Substitutions in a minibinder for a C-type lectin domain protein

The target is a C-type lectin domain-containing protein from the melanogaster group of fruit flies.

Target sequence: MISKLTTLSAFLAIISLSAAFQISTRDNDGVAVYLNTPTDPFVKIGDNYFFVESKREINWYDAFEACRQMNADLVAFKDLKEQKLVSQYLVGKKLIDNFWTSGTDFAKQDYFVWFSTGQPVATDLWCKGEPNNAGGIEHCVEFLSNVGLGLNDRNCSLPRGYICQAPQPKTVSFIVW

Starting binder: SDFGEPPEGAPTFVAPLPGVETEAELEAALAANIERILDIEKERASRQALNIEITVTDPDGTTTVYRERVPPRR

Modelled complex:
């Protein structure tokens, strides 16, 4: 058992100055209460946590670095269900736009993988007719958030918004007595 | 400073910690969650010191346990 000795008074003083947050009440005897913790800047969509940058448009390389600076990676959609949930979220926020993802064919032309995971990009995630590598220079994958669209290959130097995905989070439990 | 063992049925609270990687980020996240819990438990927290056992579980299942004692709040 590892314990970090920290004076709780110092913690409480800091926390008291910033006390606004979401909390769930207990709903069952002897069952853990799930706290509605602030996850800003990440939003839970389906089973994962995402950060959406729609106001700052940058090239794919800068977007990759921006996600890494947040301890996250450019999004790698698990499956079509997750992609549709993210699309629904963005549409609901009126964010109909193009966003960088982790998809690339850097290692082997026309073989798209998620750069963050090394796994192939599933074929059912693409817009109809994509990837098409127009002009032989489209090596990065953008997500078109409008319902019914999907992934498209694009020139990595183009400025786009971007979507980061947090790694699977740590979880914490607290027993209080 | 008597931590003892939590009694049967002690209140338990759970939260995810997305984006938390460094020790400093973990400490801040734990402190923020403790404050939320103390607000939920504010009647007890005002009357007595509380023991808090904290279990952090990594994605690979590795756990780290901390214990804190919180003095009564005003």
């Amino acid at each position: 058992m590892i314990s970090k000795l920290t004076t709780l008074s110092a913690f409480l003083a800091i926390i008291s100055l910033s006390a606004a947050f979401q909390i769930s009440t207990r709903d069952n005897d002897g069952v853990a209460v799930y706290l509605n913790t602030p996850t800003d800047p990440f939003v839970k969509i389906g089973d994962n946590y995402f950060f959406v940058e729609s106001k700052r448009e940058i090239n794919w390389y800068d977007a990759f670095e921006a996600c890494r600076q947040m301890n996250a990676d450019l999004v790698a959609f698990k499956d079509l269900k997750e992609q549709k949930l993210v699309s629904q979220y963005l549409v609901g926020k009126k964010l109909i736009d193009n966003f960088w993802t982790s998809g690339t064919d850097f290692a082997k032309q026309d073989y798209f993988v998620w750069f963050s995971t090394g796994q192939p990009v599933a074929t059912d995630l693409w817009c109809k007719g994509e990837p098409n590598n127009a002009g032989g220079i489209e090596h990065c994958v953008e997500f078109l958030s409008n319902v019914g669209l999907g992934l498209n290959d694009r020139n990595c130097s183009l400025p786009r918004g971007y979507i980061c995905q947090a790694p699977q989070p740590k979880t914490v439990s607290f027993i209080v007595w | 400073s008597d931590f003892g063992e939590p009694p049967e049925g002690a209140p338990t609270f759970v939260a995810p910690l997305p984006g938390v990687e460094t020790e400093a980020e973990l400490e801040a996240a734990l402190a923020a969650n403790i404050e939320r819990i103390l607000d939920i438990e504010k009647e007890r927290a005002s009357r007595q010191a509380l023991n808090i056992e904290i279990t952090v579980t990594d994605p690979d299942g590795t756990t780290t346990v901390y214990r804190e004692r919180v003095p009564p709040r005003r």

All structures here are computed, and every verdict on binding comes from a predicted interface score rather than a measurement.

What does I40→K + Y66→R do to the starting binder, our first parent? Helix residue I40 rests against target I23, and strand residue Y66 against target S3.

Result: Predicted binding is about the same, so the parent stays. The pose shifts, K40 meets target L35, and R66 finds no lasting partner. Neither original contact seems essential.

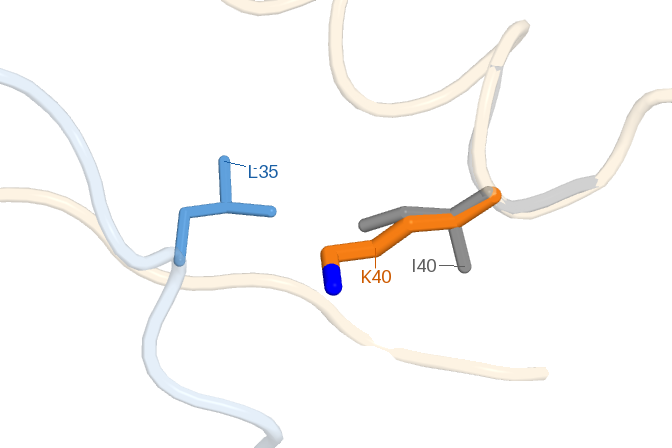
I40→K near target L35, with the old binder overlaid on the new pose, the old side chain gray, the new one orange and target residues blue. Only one of the repeated predictions is pictured each time, with dashes for its possible hydrogen bonds; the text follows the consensus of the predictions, so the two can differ.

How does F3→E + V14→F fare? The binder's F3 hydrogen bonds through its backbone to target W177. V14, in the first strand, touches target A32, Y34 and S173 and pairs with the backbone of V33 and L35.

Result: The mutant ties with the parent by the score and is dropped. E3 lets go of the target, while F14 keeps the backbone pairing and lies against target Y34 and T171.

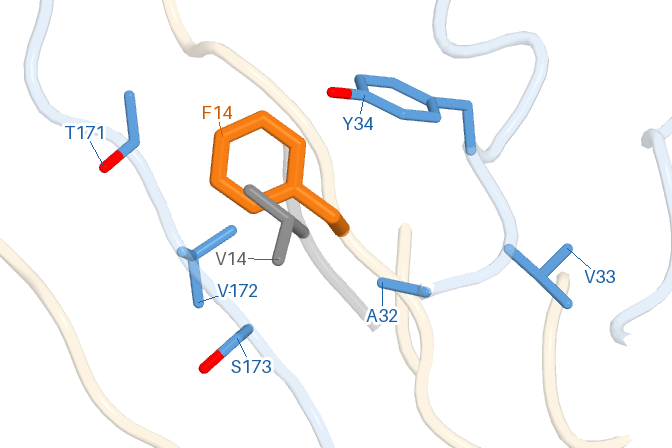
V14→F among target A32, V33, Y34, T171, V172 and S173.

What about P18→L? This proline, in the loop after the binder's first strand, touches target T39, Y49 and P169.

Result: The substitution is predicted to improve binding, and the mutant becomes the parent. L18 keeps target T39 and Y49 and trades P169 for F42 and A166. Leucine reaches farther than proline, so it probably fills this largely hydrophobic patch better.

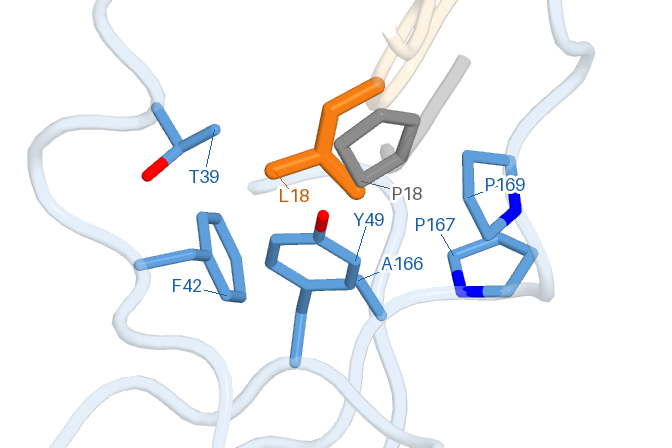
P18→L with target T39, F42, Y49, A166, P167 and P169.

Does R67→M matter? R67, in the binder's third strand, only grazes target W177.

Result: The score hardly moves, and the parent stands. Methionine does settle against the tryptophan, but that contact apparently adds little.

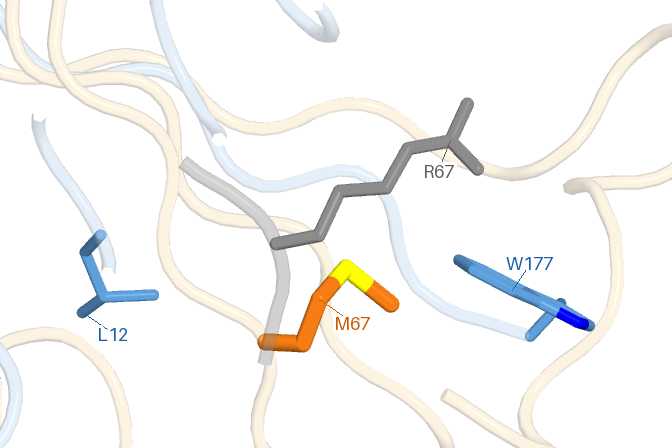
R67→M beside target L12 and W177.

What happens with P16→E? This proline in the binder's first strand leans on target P169.

Result: The mutant is superior by the score and takes over as parent. E16 still touches target P169, and adds a salt bridge to K44, a hydrogen bond to Y49 and a backbone hydrogen bond to T37. The likely reason is that glutamate offers a negative charge and hydrogen bond acceptors to polar groups that proline's ring cannot satisfy.

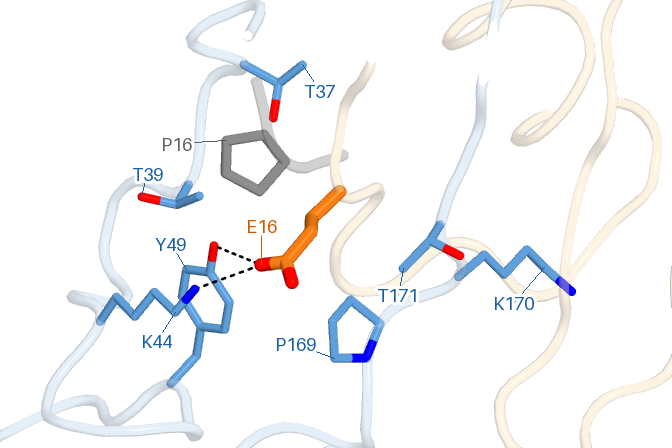
P16→E with target T37, K44, Y49 and P169.

How does E16→Q + I40→Y compare? The binder's E16 engages target T37, K44, Y49 and P169, while I40 now just brushes target L35.

Result: The pair is predicted to impair binding and is discarded. Q16 retains only target P169, and Y40 meets target I23. Losing the charge and hydrogen bonds at position 16 is a plausible cause, though the tyrosine may share the blame.

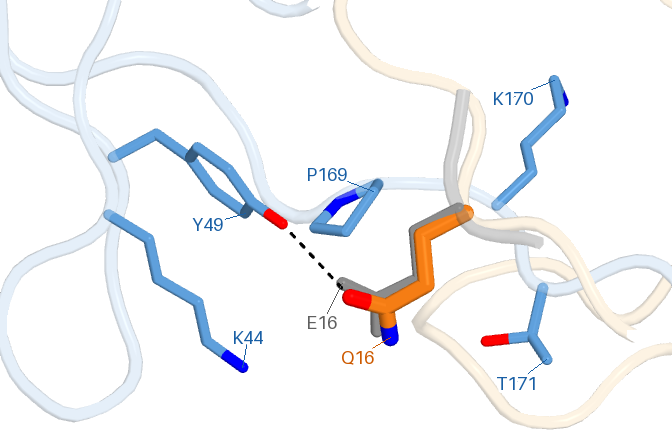
E16→Q near target K44, Y49 and P169.

What follows from D58→G? D58, at the end of the binder's second strand, forms a salt bridge with target K170.

Result: The mutant is far inferior by the score, and the parent is kept. The prediction no longer places the binder reliably. Glycine removes the charge and makes the backbone more flexible, and either could unsettle this end of the strand.

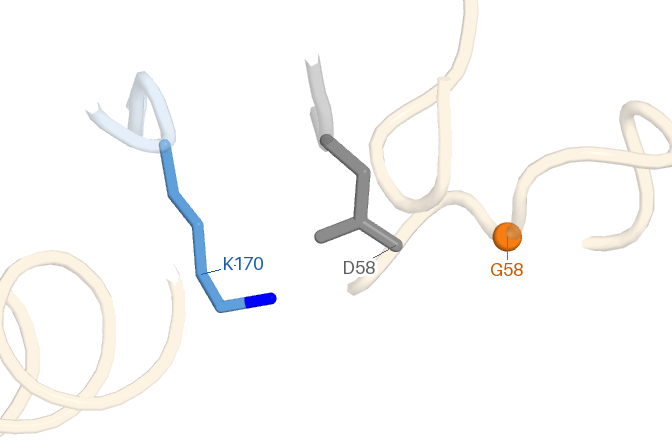
D58→G beside target K170, with the mutant overlaid on the parent's pose.

And T12→Y? The binder's T12 touches target A32 and pairs with the backbone of V33.

Result: Predicted binding is essentially unchanged, so threonine stays. Y12 keeps the pairing and spreads across target G30, V31, A32 and I175, but binder P11 loses its backbone hydrogen bond to target V176. The gains and the loss may cancel.

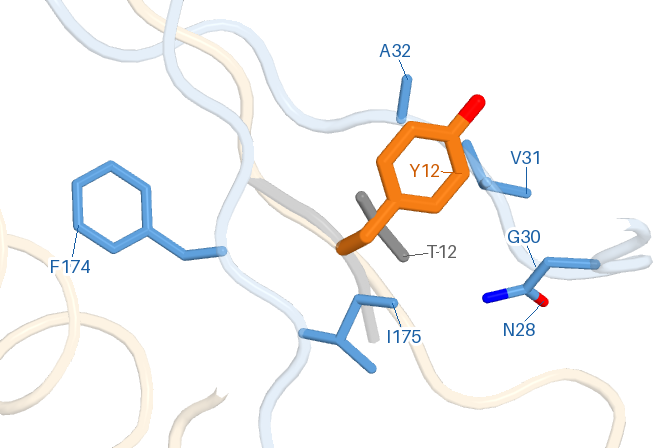
T12→Y near target G30, V31, A32 and I175, with the old binder overlaid on the new pose.

What does A31→Q bring? This alanine in the binder's helix has no persistent contact with the target.

Result: Mutant and parent score alike, and the substitution is left behind. Q31 reaches target L8, near the start of that chain, to no evident benefit.

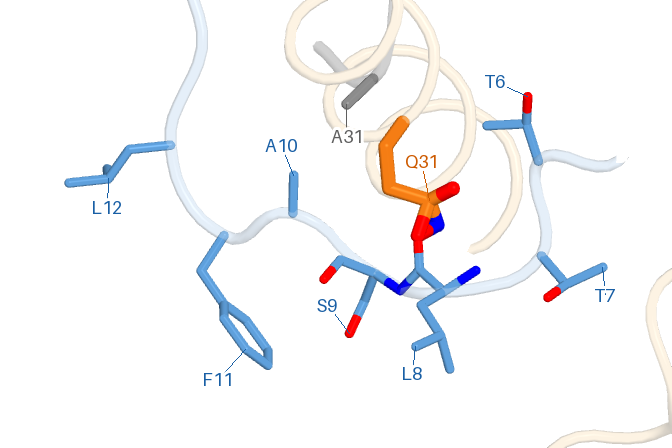
A31→Q beside the target stretch from T6 to L12, including L8.

Does N33→H make a difference? N33 sits in the binder's helix against target L35 and F174.

Result: No real change in binding is predicted, and the parent remains. Histidine touches the same residues, although binder L18 slips off target A166, and binder L30 and V56 off target V172. The site seems to accept either polar side chain.

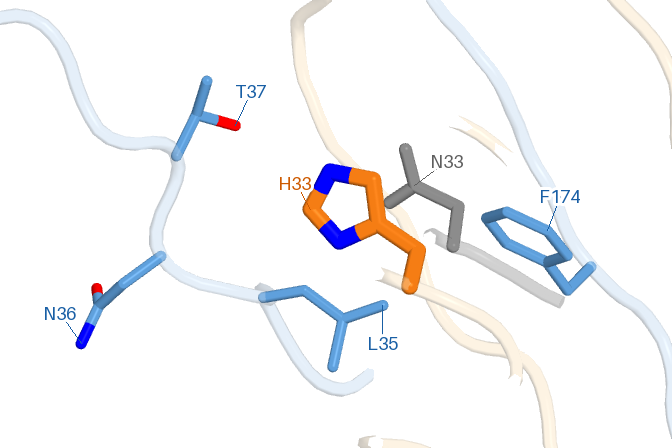
N33→H with target L35, N36, T37 and F174.

What about T55→I? T55, in the binder's second strand, pairs with the backbone of target S173.

Result: This mutant scores level with the parent and is not kept. The pose shifts and I55 touches target I23, but the pairing survives. Both side chains are beta-branched and suit a strand, which may explain the tolerance.

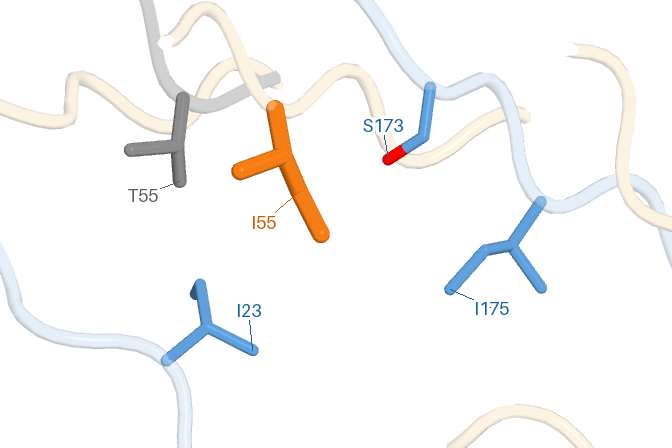
T55→I near target I23, S173 and I175.

How does I37→Y + R67→Y turn out? The binder's helix residue I37 nestles against target L35 and F174, and R67 is in faint contact with target W177.

Result: By the score, the mutant is inferior, so the parent holds. Y37 leaves target L35 and F174 for V176, and Y67 has no stable partner. Binder P11 and F13 both lose contact with target V176. Tyrosine may be too bulky at position 37, but the two substitutions are not tested separately.

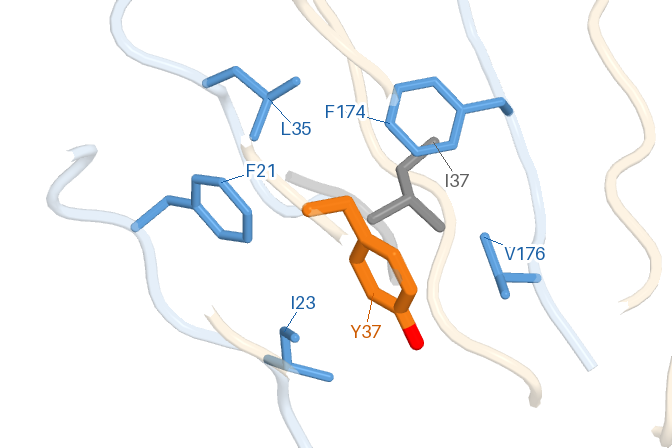
I37→Y among target F21, I23, L35, F174 and V176.

What comes of R36→Q + R67→E? In this parent, the binder's helix residue R36 has no regular target partner, and R67 only skims target W177.

Result: Together they are predicted to improve binding, and both enter the new parent. Q36 lies against target L35 and N36 and hydrogen bonds to the backbone of N36, while E67 makes no lasting contact. The shorter, neutral glutamine may fit this loop better, but the binder also becomes more negative, and neither substitution can be credited alone.

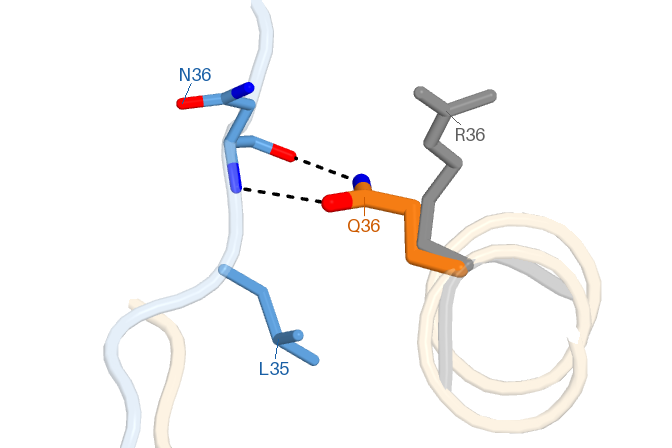
R36→Q with target L35 and N36, the old binder overlaid on the new pose.

What does V14→F do by itself in this parent? The binder's V14 still touches target A32, Y34 and S173 and pairs with V33 and L35.

Result: It is predicted to impair binding severely, and valine stays. No dependable bound arrangement emerges. Phenylalanine was tolerated alongside F3→E in the starting binder, so size alone is not the explanation. The effect seems to depend on the rest of the sequence, and the contacts do not show how.

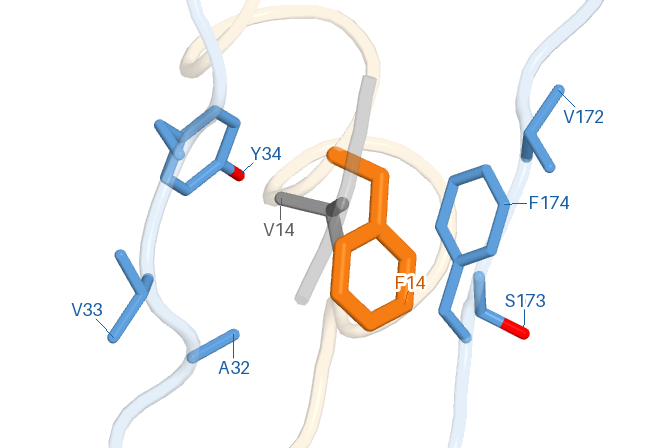
V14→F near target A32, Y34 and S173, with the mutant overlaid on the parent's pose.

How does L17→R + L50→V compare? The binder's L17 pairs with the backbone of target K170 and touches V172, while L50, in the second strand, rests on target V176.

Result: The mutant is markedly inferior by the score and is dropped. The pose shifts, R17 keeps its backbone bond but leaves target V172 for T37, and V50 hardly reaches target V176 or W177. Both substitutions give up hydrophobic contact with the same target strand, so either or both could be responsible.

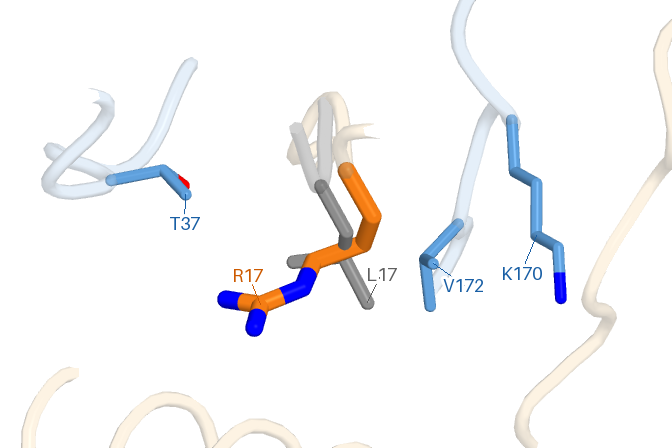
L17→R near target T37, K170 and V172, with the old binder overlaid on the new pose.

The best design overall carries P16→E + P18→L + R36→Q + R67→E. It is far superior to the starting binder by the score, and its interface is predicted with confidence.

Final binder: SDFGEPPEGAPTFVAELLGVETEAELEAALAANIEQILDIEKERASRQALNIEITVTDPDGTTTVYEERVPPRR

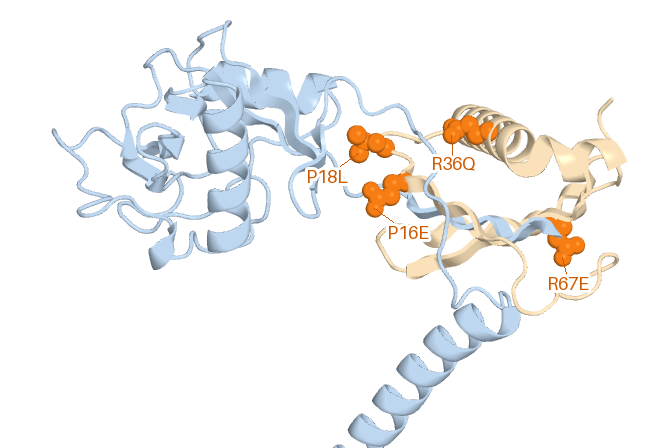
The whole final complex, with the target pale blue, the binder pale orange and side chains that differ from the start as orange spheres.

The predictions favor a binder that grips the target's terminal strand, K170 to W177, from both sides with backbone hydrogen bonds. Binder F13, A15 and L17 pair along one edge, and N51, E53, T55 and T57 along the other, while T12 and V14 pair with target V33 and L35. Hydrophobic side chains at binder positions 13, 17, 30, 34, 37, 50, 52 and 54 cover target L35, V172, F174 and V176, though most were never varied.

Around that core, the predictions favor glutamate at binder position 16 for target K44 and Y49, leucine at 18 for the patch around target F42, and aspartate at 58 for target K170. Glutamine at 36 and glutamate at 67 are supported as a pair.

They argue against glycine at binder position 58 and, in the improved design, phenylalanine at 14. Arginine at 17, valine at 50, glutamine at 16 and tyrosine at 37, 40 or 67 are suspect, though each was tried only with another substitution. Simply adding contact at binder positions 12, 31, 55 or 67 brings no predicted gain.